Side-chain changes in a nanobody against a putative Se/S carrier protein-like domain

A largely helical surface that mixes acidic side chains with nonpolar patches and a few basic groups poses a problem for any binder: it must cover the nonpolar parts without leaving nearby charges stripped of water and unpaired. Here the surface belongs to a putative Se/S carrier protein-like domain-containing protein from Bacillota, and the binder is a 125-residue nanobody. All structures and effects on binding are computed predictions, not measurements.

Target sequence: MELYIITFKHGSYAVAAYNKLQGYGVRNIRASQTPFSIKGECDMCIKAYGQDTLDIVLDECKGRYPVSNVYQEVNENSRTYYRLLS

Starting nanobody: EVQLQASGGGFVQPGGSLRLSCAASGYDSSIKYMGWFRQAPGKEREFVSAIYTGSSGSTYYADSVKGRFTISRDNSKNTVYLQMNSLRAEDTATYYCAPASRLSELFKPEEAKYWGQGTQVTVSS

Co-folded model of the target and the binder:
Amino acid sequence: MELYIITFKHGSYAVAAYNKLQGYGVRNIRASQTPFSIKGECDMCIKAYGQDTLDIVLDECKGRYPVSNVYQEVNENSRTYYRLLS
Amino acid sequence: EVQLQASGGGFVQPGGSLRLSCAASGYDSSIKYMGWFRQAPGKEREFVSAIYTGSSGSTYYADSVKGRFTISRDNSKNTVYLQMNSLRAEDTATYYCAPASRLSELFKPEEAKYWGQGTQVTVSS
């Protein structure tokens, strides 16, 4: 199952979006600290597990919660890094 | 243009079961959910259940029907089903199916675009 990181213009948007999606009953999402390798300061993001979940999150955020970037977690050769998708 | 046909309603005693069907014809790539709604006389339409049309098939239920109703779909036939068990008098309503392009539309049923014909469900002793 692929892991996606959705970052926001402001961490408060991530929390607000997460709470709304949870209220609708969306599963396979987590509110989490943005990985330090993506952003050198503490901020909140949404982790989405699987492509369908990513699509659901992005659809709900469009026009409501300003998304900055979407990353995919990639695990290669015992290393973890984040590939920018948009 | 998407056409929807809801069917399978009827008369049933409290505690009984019914299975509703919603057959969709046509295609619209923006449609990501198929939802069930209901409206009793003198009441506003309310959300009942929905299913995501993508491969995960995620399902959503109103609290009033959780554990009693089950939504499912047949991918090969573009048909969505609502299995209604343990029916109660308060489930009496006209049931409608409608598509949605995002999940939030399901919680504002007045904003749904494609309302098909309804099917009457009456639960009475």

Numbering runs sequentially along each chain, not by an antibody scheme. In the starting model, K32 of the nanobody's CDR1 forms a salt bridge with target D59. In CDR2, Y52 rests on target D52 and I56, while S55 and S56 hydrogen-bond to that aspartate. Framework Y60 covers target G25 and V26. CDR3 residues R102, L103, S104 and F107 face a patch that includes target Y24, D59, E60 and R64. Each round changes the template, meaning the best nanobody so far, and is compared with it.

Round 1 combines Y33L and S101Y and is predicted to weaken binding. In the template, Y33 grazes target I56 and S101 grazes target D59. The variant cannot be placed reliably, so neither change can be singled out, and both are dropped.

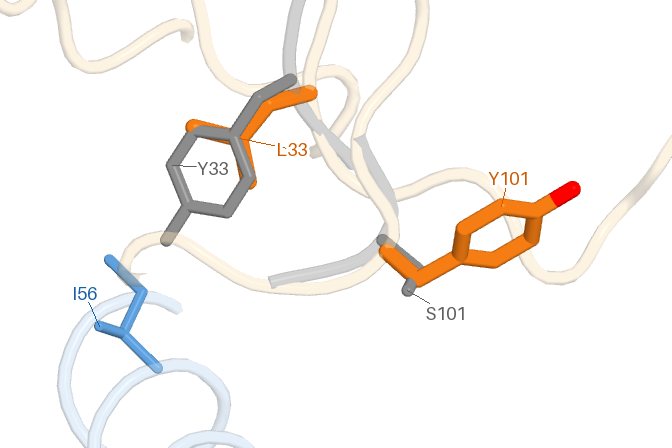
S101Y and Y33L near target I56, with old side chains in gray, new ones in orange and target residues in blue. Only one of the repeated predictions is pictured each time, with dashes for its possible hydrogen bonds; a bond that most other predictions lack is treated as absent in the text.

In round 2, Y33R with T59V is predicted to bind far worse. Arginine puts a charge where tyrosine lay beside the nonpolar target I56, while valine removes a CDR2 hydroxyl that had no regular partner on the target. The model settles on no dependable arrangement, leaving the cause open.

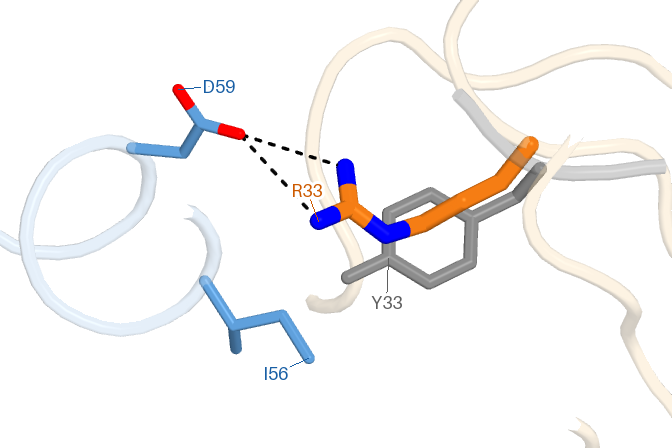
Y33R with target I56 and D59.

Round 3 tests G54S in CDR2, which is predicted to be neutral. The serine hydrogen-bonds to target D52, which glycine only brushed, and R102 gains contact with target R64. However, S55 and S56 lose some of their own contacts with the aspartate, so the loop seems merely to exchange one interaction for others. The starting design remains the template.

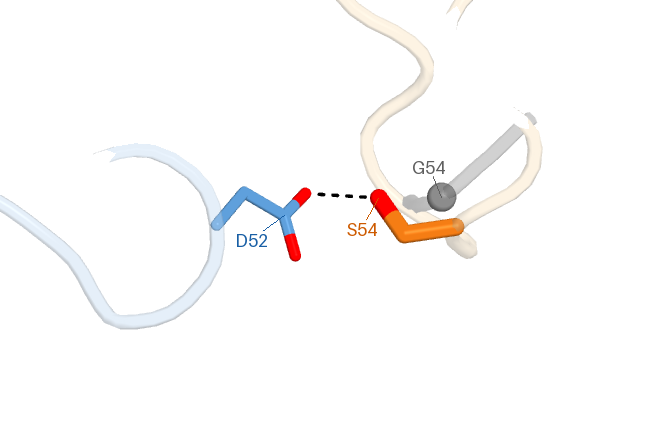
G54S with target D52.

G54R, in round 4, is predicted to strengthen binding and is carried forward. Like glycine, the arginine makes only marginal contact with target D52, so direct contacts do not explain the gain. Longer-range attraction to this acidic face is plausible, and would fit the lack of benefit from uncharged serine.

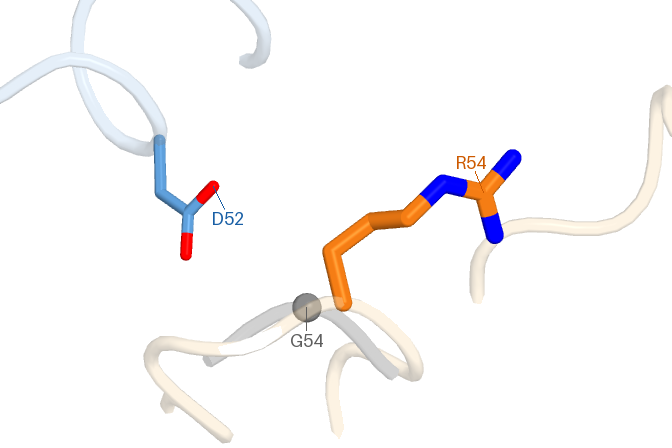
G54R with target D52.

Round 5 pairs S56I with L103H and scores far below the template. Isoleucine keeps the backbone hydrogen bond to target D52 but loses the serine's other bond and its packing. Histidine keeps the leucine's contacts, bonds to the backbone of target Y24 and reaches target V26 and I56, while the nanobody's Y60 loses its hold on target G25 and V26. New contacts form elsewhere too, but apparently do not repay the losses.

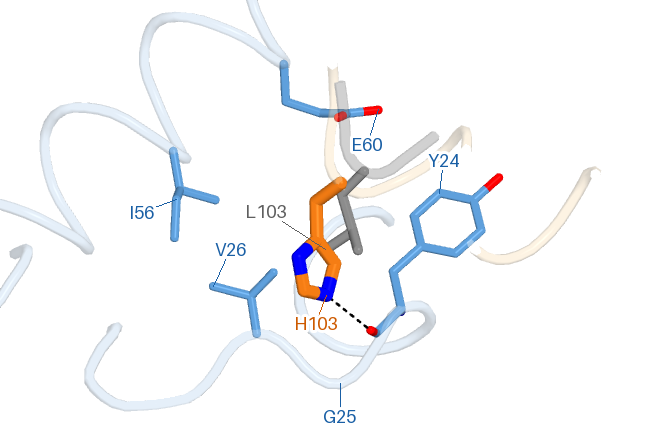
L103H with target Y24, G25, V26, I56 and E60.

S56N and L103N, in round 6, are together predicted to be strongly deleterious. No trustworthy complex emerges. Asparagine may be too long to copy the serine's bonding to target D52, or too polar to replace leucine against the ring of target Y24.

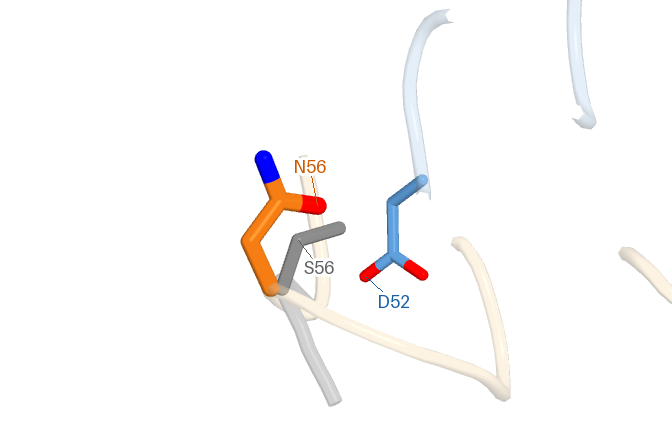
S56N with target D52, the variant overlaid on the template's pose.

Round 7 introduces K32R, which is predicted to bind worse. The salt bridge with target D59 survives, but the lysine's packing against that residue does not. The flat, wider guanidinium group may fit less well here despite carrying the same charge. Lysine stays.

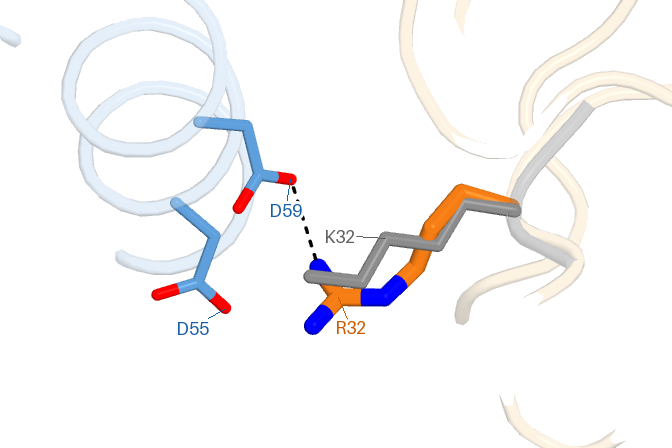
K32R with target D55 and D59.

In round 8, Y33N and S55T are predicted to weaken binding greatly. Threonine keeps the hydrogen bond to target D52 and adds packing on it and on target Q51, and the backbones of the nanobody's G57 and S58 also bond to the aspartate. Meanwhile N33 loses touch with target I56, S56 no longer packs on target D52, and L103 leaves target Y24. The binder seems to shift toward CDR2 at the expense of CDR3, though either change could be responsible.

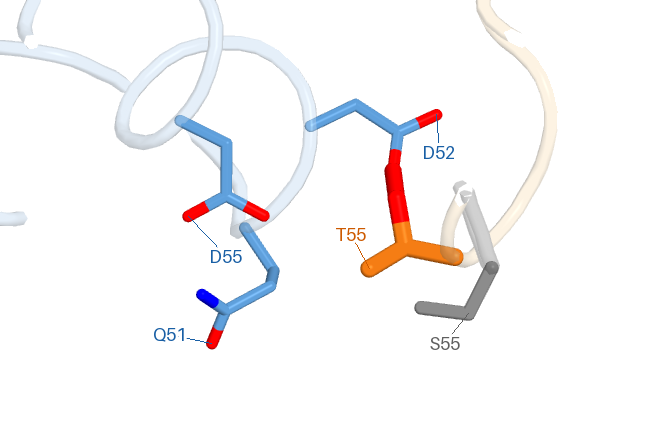
S55T with target Q51, D52 and D55, the old binder overlaid on the new pose.

Round 9, Y52F with R102E, scores far below the template, and the variant's position on the target is uncertain. Phenylalanine removes the hydroxyl from a ring lying on target D52 and I56. Glutamate replaces an arginine that bonded to the backbone of target D59 and K62, and might be repelled by target D59 and E60.

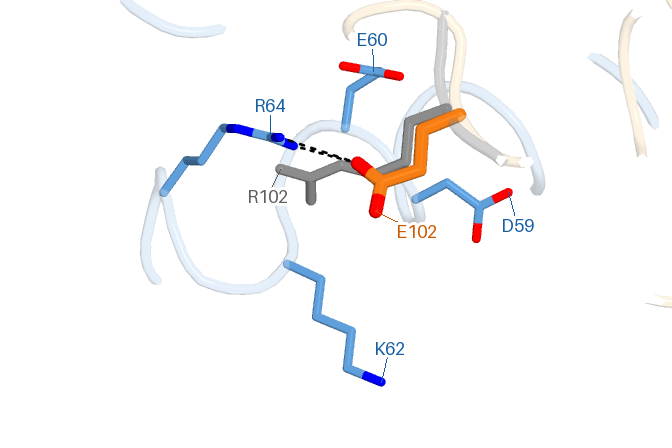
R102E with target D59, E60, K62 and R64.

For round 10, the changes are S56H and S104R, and binding is predicted to be much weaker. Both small serines were hydrogen-bonded to the target, S56 to D52 and S104 to E60 and R64. The larger replacements may crowd these sites, but the model is too uncertain to show how.

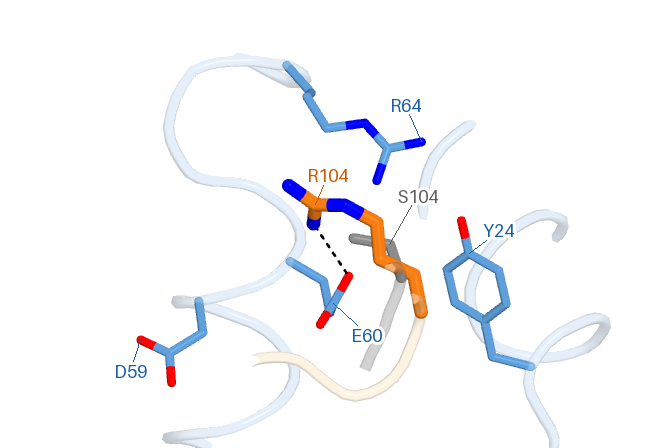
S104R with target Y24, D59, E60 and R64.

Round 11 makes the change R54K, with a neutral predicted effect. Lysine skims target D52 as arginine does, which supports the idea that charge matters more than shape here. K32 loses its packing on target D59 at no evident cost, so that loss alone may not explain round 7. The template keeps R54.

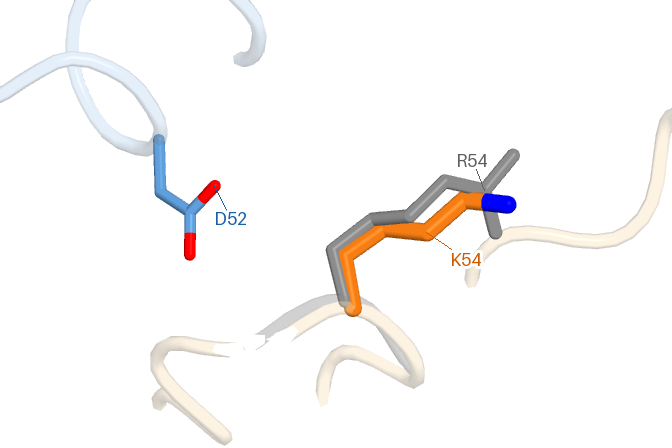
R54K with target D52.

S56H alone, in round 12, is predicted to be deleterious. Histidine retains the backbone bond and packing with target D52 but lacks the hydrogen bond attributable to the serine hydroxyl, which therefore appears useful. The larger drop in round 10 suggests that S104R carried a cost of its own.

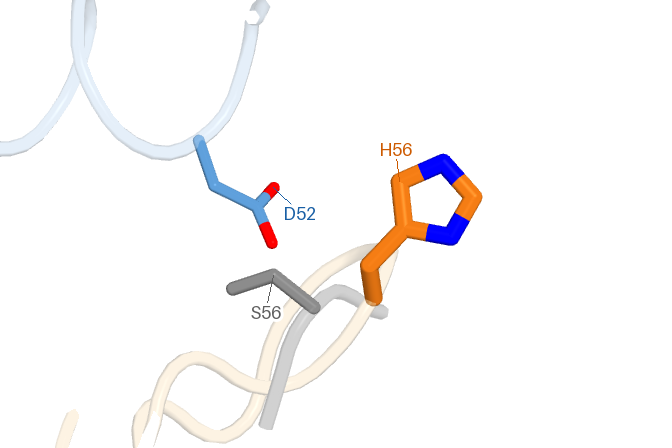
S56H with target D52.

Round 13 combines T53L and R102N and is predicted to bind better, so both enter the template. Neither residue at nanobody position 53 steadily touches the target. Asparagine gives up the arginine's bonds to the target backbone but still packs on D59, and it hydrogen-bonds to target R64, where two positive charges previously sat close together. Relief of that repulsion is a plausible cause, although T53L is not tested separately. S104 also trades packing on target Y24 for a hydrogen bond to it, and K32 packs less on target D59.

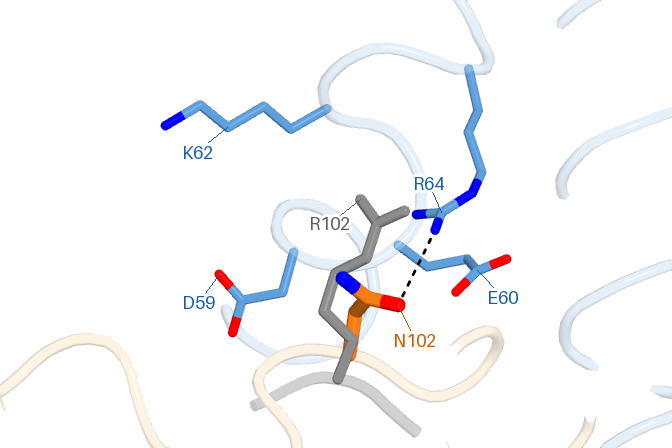
R102N with target D59, E60, K62 and R64.

In round 14, L103I with A112I scores below the template and is set aside. I103 still lies on target Y24, but packs against target E60 in place of the leucine's backbone hydrogen bond. CDR3 position 112 stays clear of the target, so any effect there is probably indirect.

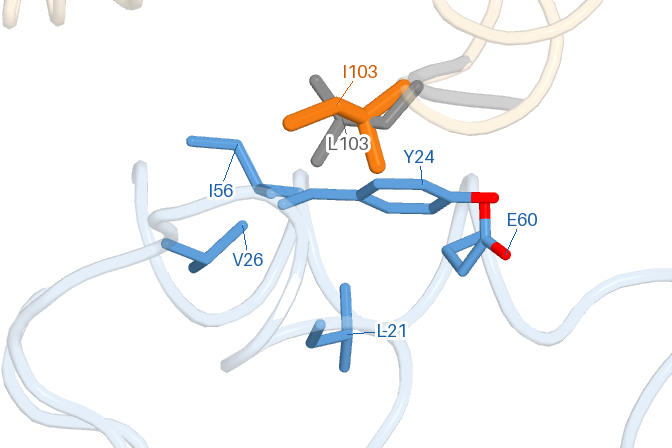
L103I with target L21, Y24, V26, I56 and E60.

Round 15 joins L103I to L106A, and the pair is predicted to strengthen binding. Both changes are adopted. I103 makes the same contacts as in round 14, position 106 has no steady contact before or after, and S104 gains a hydrogen bond to target K20. The opposite outcomes of the two rounds point to the accompanying changes, which may alter how CDR3 sits.

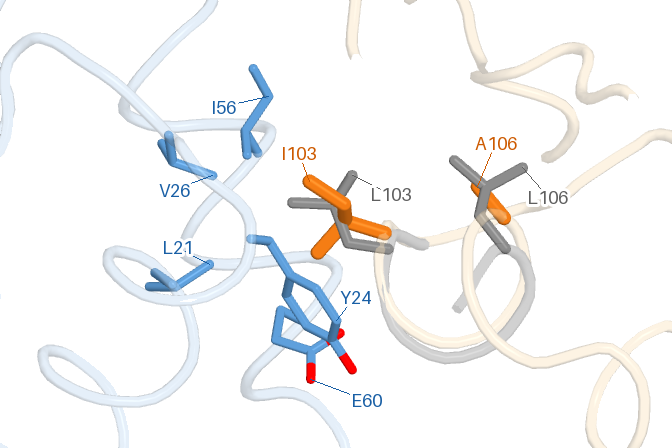
L103I and L106A with target L21, Y24, V26, I56 and E60.

The reversions N102R and I103L, in round 16, are predicted to bind far worse. Arginine regains its bonds to the backbone of target D59 and K62, and leucine its backbone bond to target E60. Yet the like-charge approach to target R64 returns, and S104 loses its bonds to target K20 and Y24. The proximity of the nanobody's K108 to target K20 also ends, without rescuing the design.

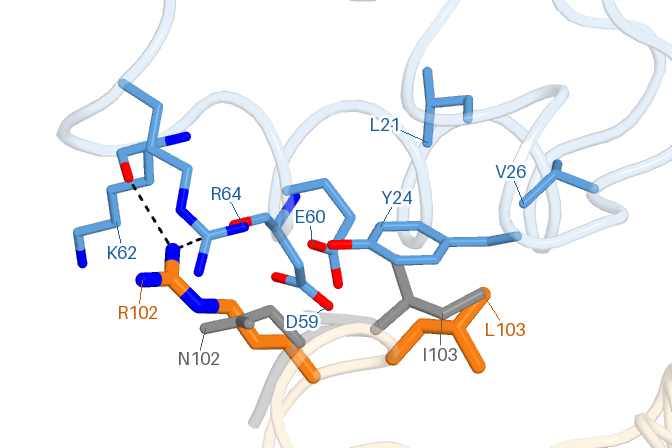
N102R and I103L with target L21, Y24, V26, D59, E60, K62 and R64.

Round 17 tests Y33F with I103L and scores level with the template, which is retained. Both new side chains pack on target I56, and leucine recovers its backbone bond to target E60, while S104 loses target K20. Unless F33 masks a penalty, leucine and isoleucine are about equally suitable, making N102R the likelier source of the loss in round 16.

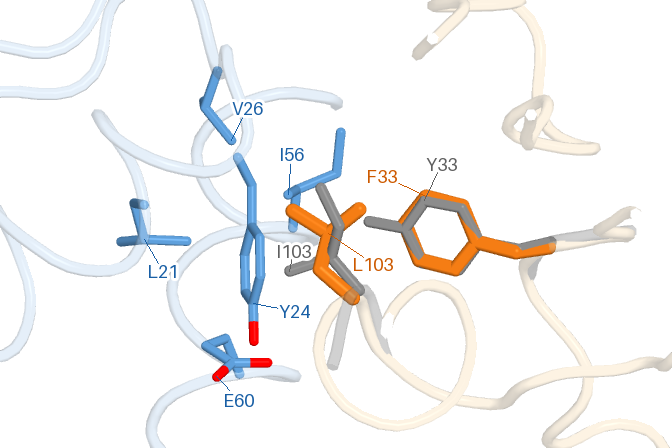
I103L and Y33F with target L21, Y24, V26, I56 and E60.

In round 18, S55L and F107Q are predicted to leave binding essentially unchanged and are not adopted. L55 bonds to target D52 through its backbone, having no hydroxyl. Q107 still lies against target Y24 and adds a bond to its backbone, and K108 joins the packing on that tyrosine. Both positions appear tolerant, although opposing effects could cancel.

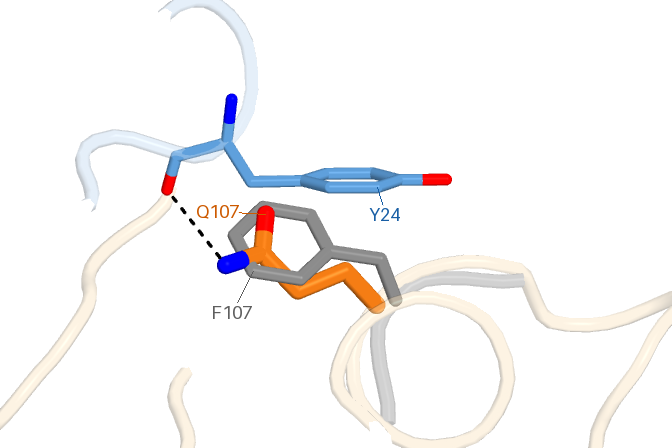
F107Q with target Y24.

Round 19 pairs Y52F with S104D and is predicted to be strongly deleterious. D104 forms a salt bridge with target K20 and contacts target Y24, but loses both bonds to target E60, plausibly through repulsion between carboxylates. N102 loses target D59 and R64. F52 moves from target D52 to D55 while staying on I56, and CDR2 rearranges, with R54 reaching target D59. Two new salt bridges thus fail to compensate, and the blame cannot be divided between the changes.

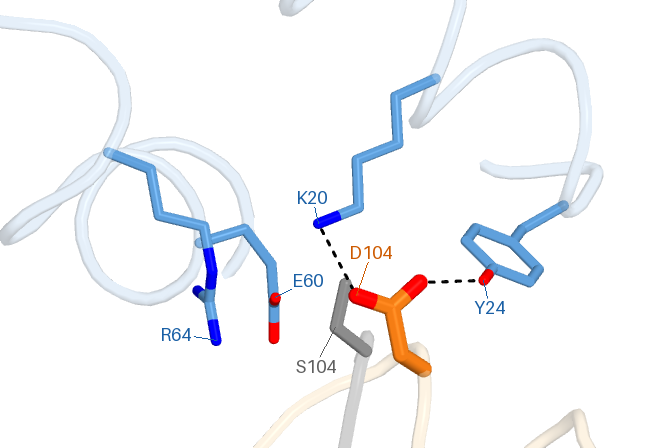
S104D with target K20, Y24, E60 and R64.

The best design is the template from round 15, carrying T53L, G54R, R102N, L103I and L106A. It is predicted to bind far better than the starting nanobody, with a confidently modelled interface that also includes a salt bridge from its E111 to target R64.

Final nanobody: EVQLQASGGGFVQPGGSLRLSCAASGYDSSIKYMGWFRQAPGKEREFVSAIYLRSSGSTYYADSVKGRFTISRDNSKNTVYLQMNSLRAEDTATYYCAPASNISEAFKPEEAKYWGQGTQVTVSS

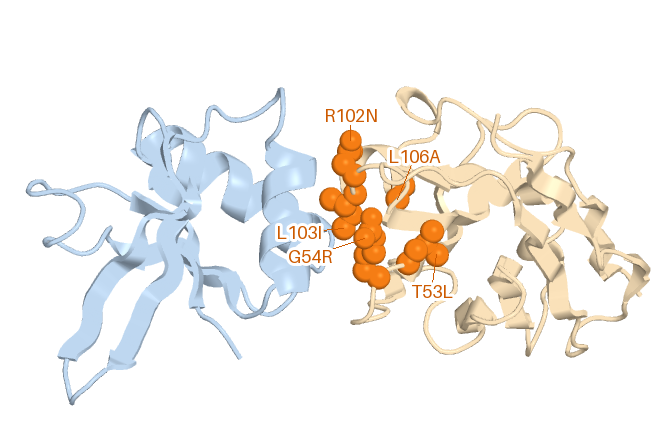
The whole final complex, with the target in pale blue, the binder in pale orange and side chains that differ from the start as orange spheres.

For this target, the predictions favor a binder that holds target D52 with CDR2 and the Y24, E60 and R64 patch with CDR3. They favor small hydroxyl side chains at nanobody positions 56 and 104, lysine at 32 opposite target D59, and a positive charge at 54. Position 102 appears best served by a neutral polar residue able to bond to target R64, and 103 by leucine or isoleucine against target Y24. The better-scoring designs keep aromatic rings at 33 and 52 near target I56 and Y60 over target G25 and V26, while 55 and 107 seem more permissive. Larger replacements for S56, charged residues at 102 or 104, polar residues at 103 and loss of the Y52 hydroxyl are best avoided, though most of that evidence comes from paired changes. An added hydrogen bond or salt bridge is no assurance of better predicted binding when established contacts are lost with it.